User: The target is a DUF3805 domain-containing protein from Pseudomonadota.

Target sequence: MSILETEWWSLALPPEWWAESEEESILVGDHDGVGCIEISTLHKETGEFDPVTVEQIVREESEPEQVWNAASLAEFKGLTSSYVAEDAAIREWYVARGAMLLFVTYSCEVENRGMDDAAVDEILDTLVAL

Starting binder: RRDFVLLPHDLDFPPGLDARLRAARKALMREWRREYERYRDDPGFSLVAYLRAYHRAMARLTLAMRR

Advisor: All structures and binding outcomes here are computed predictions, with no experimental measurement behind them.

User: The binder's loop residue Leu7 rests against target Trp8, Thr41 and His43. Would you expect Leu7→Gly to destabilise the complex?

Advisor: Yes, the complex is likely destabilised, so the starting binder remains the current lead. Glycine keeps a backbone hydrogen bond to target Thr41 but loses the side-chain contacts, and binder Asp3 loses its salt bridge to target Lys44. Less buried surface and a floppier backbone probably both contribute.

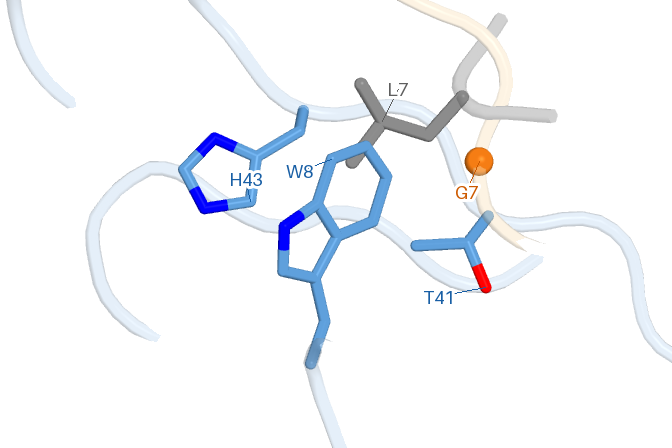
Leu7→Gly beside target Trp8, Thr41 and His43, with the old side chain gray, the new one orange and target residues blue. Throughout, dashed lines are the polar contacts of just the one model drawn; the description keeps to bonds found in a majority of the models.

User: Val5, in the binder's strand, pairs with the backbone of target His43 and touches Glu45. Is binding gained or reduced with Val5→Lys?

Advisor: Neither; predicted binding is about the same. Lysine keeps the backbone pairing but loses the Glu45 contact, forming no salt bridge despite its opposite charge. The backbone seems to matter most here.

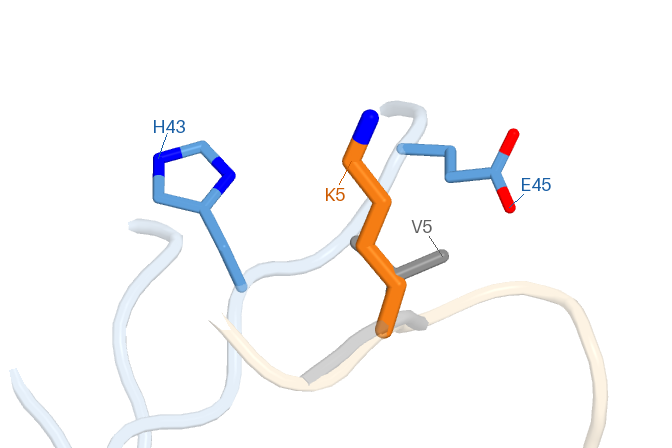
Val5→Lys near target His43 and Glu45.

User: Arg56, in the binder's second helix, lies against target Tyr83 and hydrogen-bonds to it. What does Arg56→Leu do?

Advisor: It leaves modelled binding essentially unchanged. Leucine trades Tyr83 for target Ile90, and that nonpolar contact may offset the lost hydrogen bond.

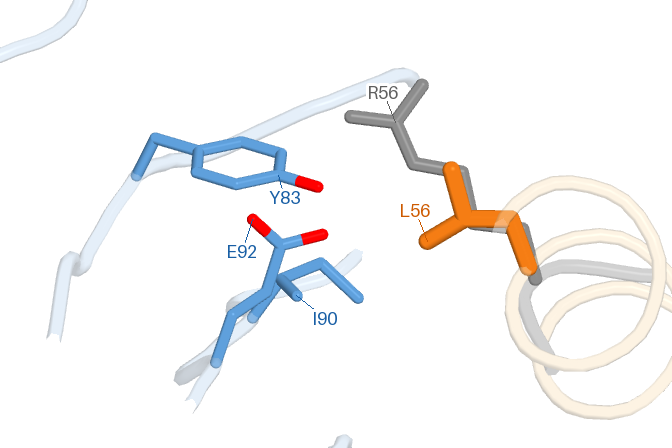
Arg56→Leu near target Tyr83, Ile90 and Glu92.

User: In the same helix, Val48 sits against target Ile57, Glu61 and Tyr94. Is the binder worse than the current lead after Val48→Leu?

Advisor: No, it is predicted to bind about as well. Leucine reaches the same residues, so the site appears to accommodate a larger aliphatic side chain without rewarding it.

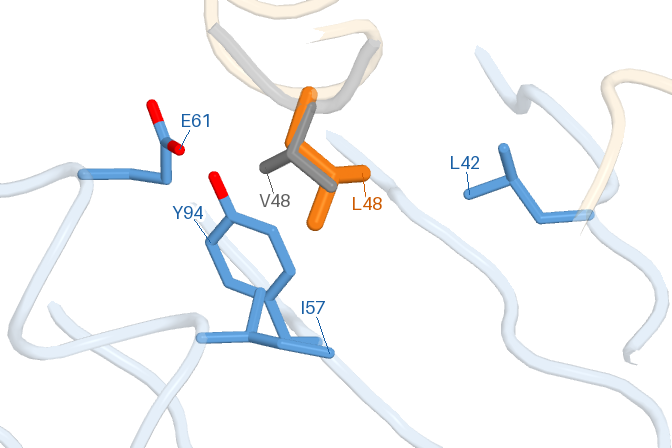
Val48→Leu among target Leu42, Ile57, Glu61 and Tyr94.

User: The binder's strand residue Phe4 nestles among target Leu42, Lys44, Phe49 and Ile57. Does Phe4→Leu undermine what the current lead does well?

Advisor: No, it keeps pace in the predictions. Leucine no longer reaches Ile57 but retains the others, suggesting that this largely hydrophobic patch does not require an aromatic ring.

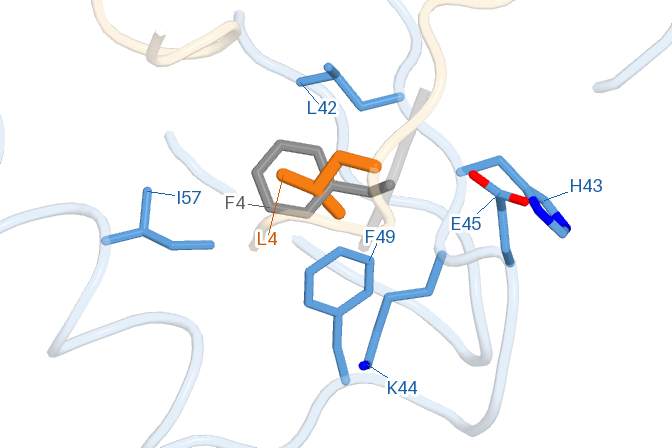
Phe4→Leu among target Leu42, Lys44, Phe49 and Ile57.

User: Gly16, in a binder loop, makes a backbone hydrogen bond to target Glu20. Would you label Gly16→Phe a gain, a loss or neutral?

Advisor: Neutral, as computed. The bond survives, and the ring meets target Trp18 and His31. Any benefit may be cancelled by losing glycine's backbone freedom, though the contacts don't settle that.

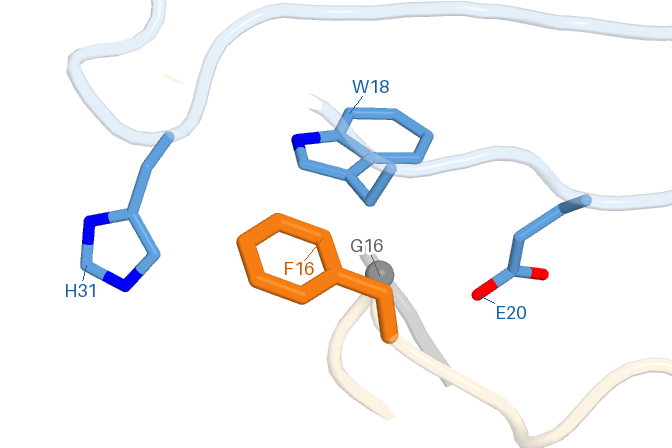
Gly16→Phe near target Trp18, Glu20 and His31.

User: Back at binder Leu7, which contacts target Trp8, Thr41 and His43, would Leu7→Ile destabilise the complex?

Advisor: No, stability likely stays the same. Isoleucine preserves those contacts and the backbone bond to Thr41. Taken with the glycine design, this suggests that hydrophobic bulk matters more than its exact branching.

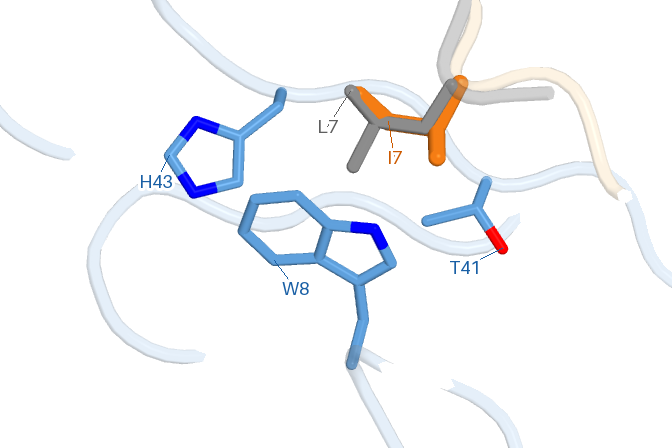
Leu7→Ile beside target Trp8, Thr41 and His43.

User: The binder's loop residue Leu11 touches target Leu4, Thr6, Ser21 and Ile26. Does Leu11→Gln raise or reduce binding?

Advisor: Neither, according to the prediction. Glutamine retains the Thr6 contact and a backbone hydrogen bond to Ser21 while letting go of Leu4 and Ile26. Those hydrophobic contacts appear dispensable.

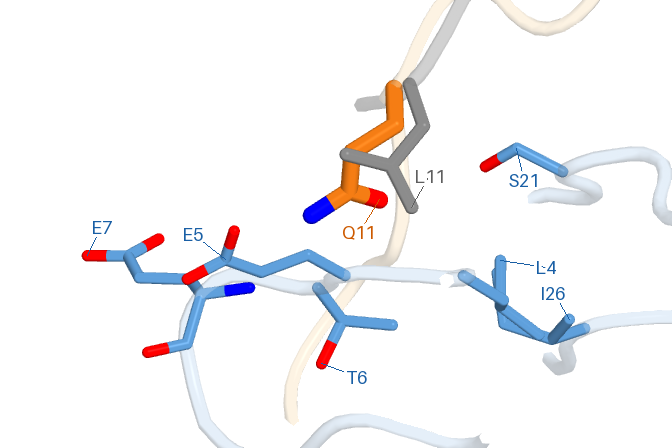
Leu11→Gln near target Leu4, Thr6, Ser21 and Ile26.

User: Binder Val48 still meets target Ile57, Glu61 and Tyr94. Explain what Val48→Ala does.

Advisor: It impairs predicted binding. Alanine touches only Glu61, and a new contact from binder Ala49 to that glutamate doesn't compensate. Since valine and leucine both reach Ile57 and Tyr94, a lone methyl group probably leaves the site underfilled.

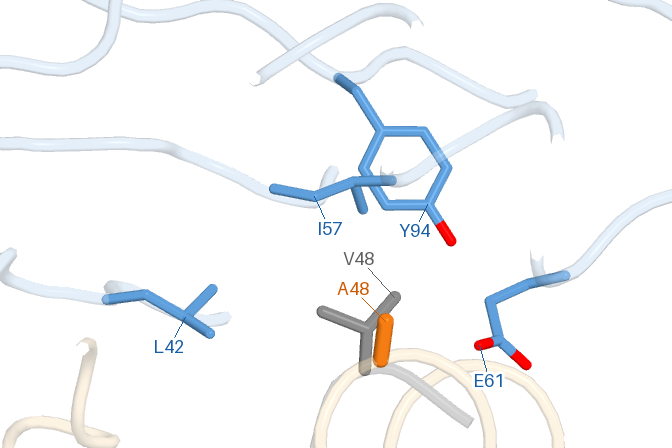
Val48→Ala among target Leu42, Ile57, Glu61 and Tyr94.

User: Asp10, in the binder's loop, only grazes target Ser21. Is the binder worse after Asp10→Lys?

Advisor: No, it is expected to bind about the same. Lysine is similarly peripheral. Although the target is acidic, reversing the charge probably achieves little without a partner to pair with.

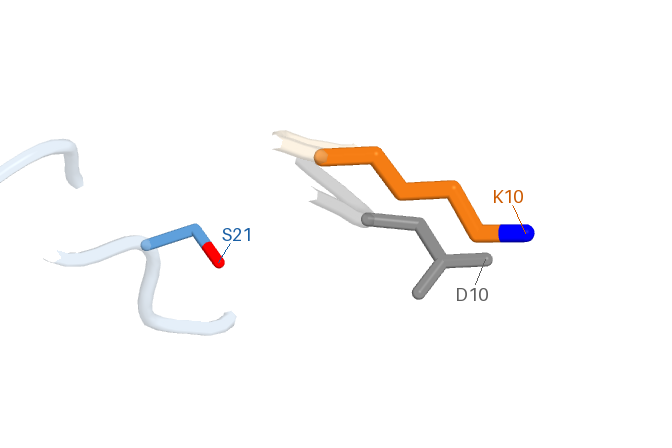
Asp10→Lys near target Ser21.

User: Arg33, in the binder's first helix, forms a salt bridge with target Glu24. Does Arg33→Gln undermine the current lead?

Advisor: No, modelled binding holds level. Glutamine hydrogen-bonds to target Glu23 instead, so a neutral polar group seems sufficient beside this acidic loop.

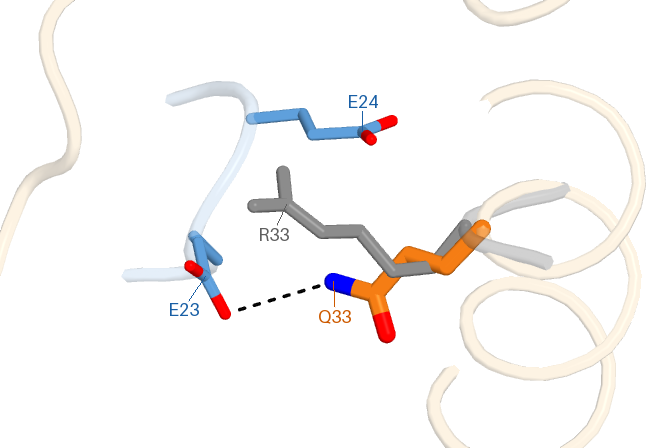
Arg33→Gln near target Glu23 and Glu24.

User: The binder's loop residue Phe13 lies against target Leu4 and Ala19. Is Phe13→Pro a gain, a loss or neutral?

Advisor: A predicted loss. Proline gives up both contacts and merely brushes target Glu20 and Ser21. Uncovering the hydrophobic patch is a likely cause, although proline's rigid backbone could also disturb the loop.

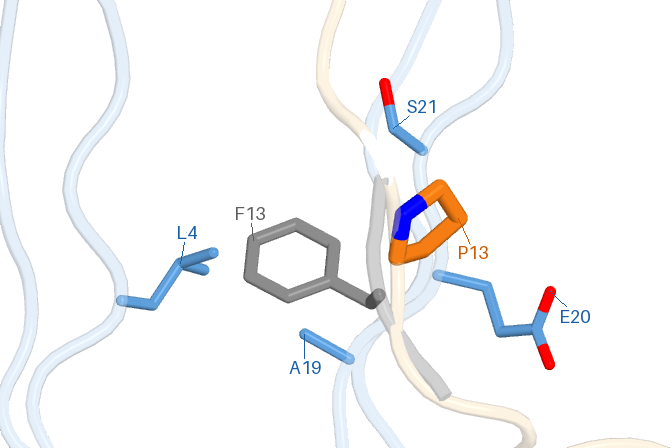
Phe13→Pro near target Leu4, Ala19, Glu20 and Ser21.

User: Arg66, late in the binder's second helix, hydrogen-bonds to the backbone of target Asp30 and touches Gly33. Would Arg66→Leu destabilise the complex?

Advisor: No, its stability is likely unaltered. Leucine cannot make that hydrogen bond and hardly reaches Gly33, so these interactions may contribute little. None of the changes so far is carried forward.

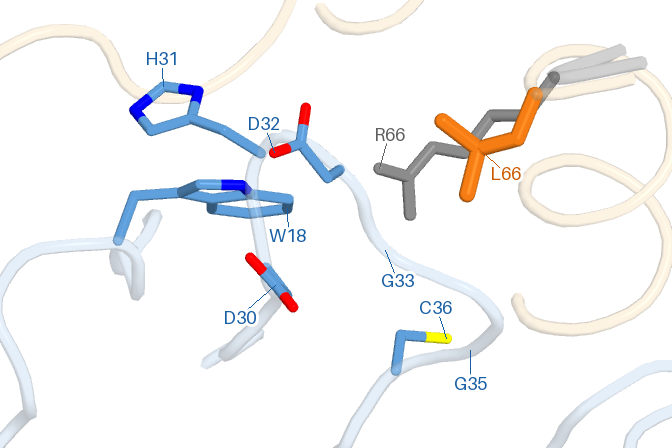
Arg66→Leu near target Asp30 and Gly33.

User: Pro8, in the binder's loop, makes only glancing contact with target Trp8 and Glu23. Is binding gained or reduced with Pro8→Leu?

Advisor: Gained, in the prediction, and this design becomes the current lead. Leucine settles against target Glu23 and Glu24, probably along their nonpolar stems. Binder His9 loses a hydrogen bond to target Thr41 but gains bonds to Glu7 and the Glu23 backbone. Both new bonds also appear in the neutral Gly16→Phe and Arg66→Leu designs, so leucine's own packing is the likelier explanation.

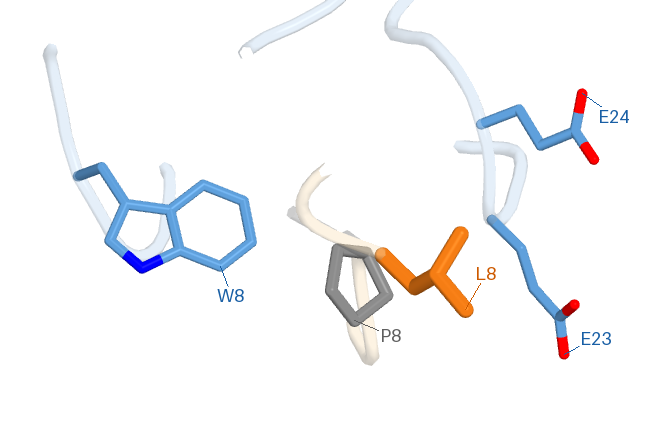
Pro8→Leu near target Trp8, Glu23 and Glu24.

User: In this lead, binder Asp10 makes a backbone hydrogen bond to target Glu7. What does Asp10→Arg do?

Advisor: It leaves expected binding about where it is, so aspartate stays. Arginine keeps the backbone bond and adds no salt bridge. As with lysine, positive charge here seems to find no partner.

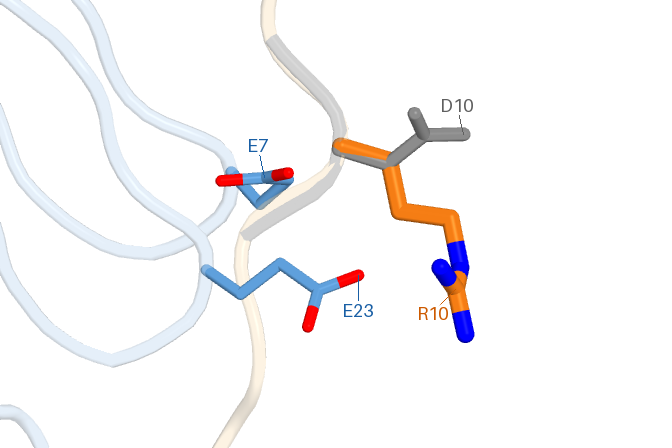
Asp10→Arg near target Glu7 and Glu23.

User: Trp32, in the binder's first helix, has no lasting contact with the target. Is the binder worse than the current lead after Trp32→Phe?

Advisor: No, it is predicted to bind better, and the change joins Leu8 in the current lead. Phenylalanine also stays clear of the target. Elsewhere, binder Asp3 gains a hydrogen bond to target Thr46, and binder Thr62 loses contact with target Cys36. Both shifts also occur with the neutral Asp10→Arg, so they don't explain the gain. The smaller ring might fit better within the binder itself.

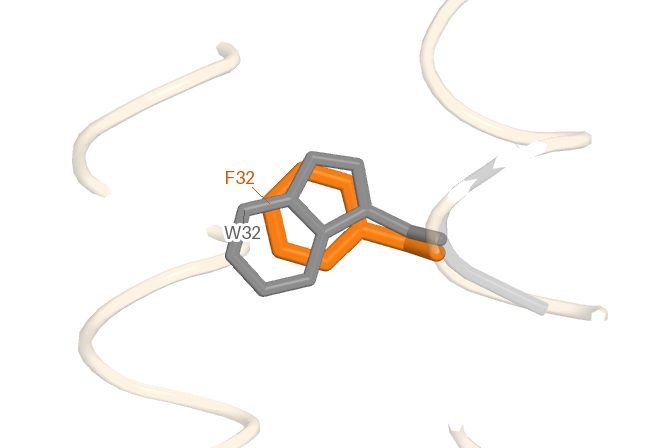
Trp32→Phe, with no target residue close enough to be drawn.

User: Which design is best overall?

Advisor: The one combining Pro8→Leu and Trp32→Phe. It is predicted to bind far better than the starting binder, with a confidently modelled interface.

Final sequence: RRDFVLLLHDLDFPPGLDARLRAARKALMREFRREYERYRDDPGFSLVAYLRAYHRAMARLTLAMRR

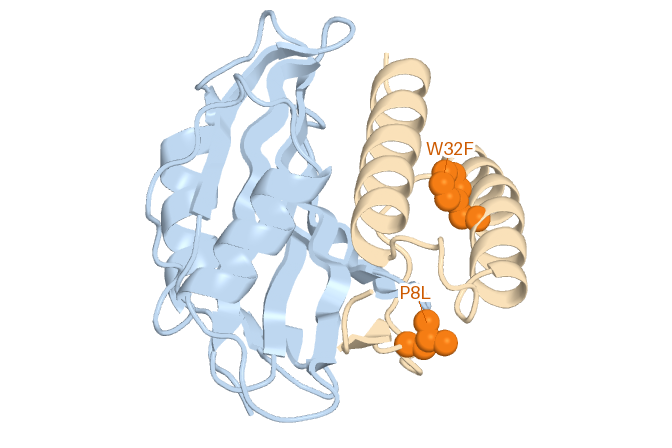
The final complex, with the target pale blue, the binder pale orange and the changed side chains as orange spheres.

User: What does this target want from a binder?

Advisor: The predictions favor a short strand paired with the target's backbone around His43, supported by hydrophobic side chains. On the binder, that means leucine or isoleucine at 7 against target Trp8, leucine at 8 against target Glu23 and Glu24, phenylalanine at 13 over target Leu4 and Ala19, and valine or leucine at 48 against target Ile57 and Tyr94. Binder position 4 accepts phenylalanine or leucine, and away from the interface, phenylalanine is favored over tryptophan at 32.

The modelled interface also includes salt bridges from binder Arg22, Arg25 and Arg52 to target Glu20, Glu38 and Glu92 respectively, and hydrogen bonds from binder His55 to target Ser40 and Thr105. No design changes these residues, so their importance is untested.

Binder positions 5, 10, 11, 16, 33, 56 and 66 tolerate the substitutions tried, and extra positive charge at 5 or 10 brings no predicted benefit. The changes to avoid are those that strip away hydrophobic contact at the sensitive positions: glycine at 7, proline at 13 and alanine at 48.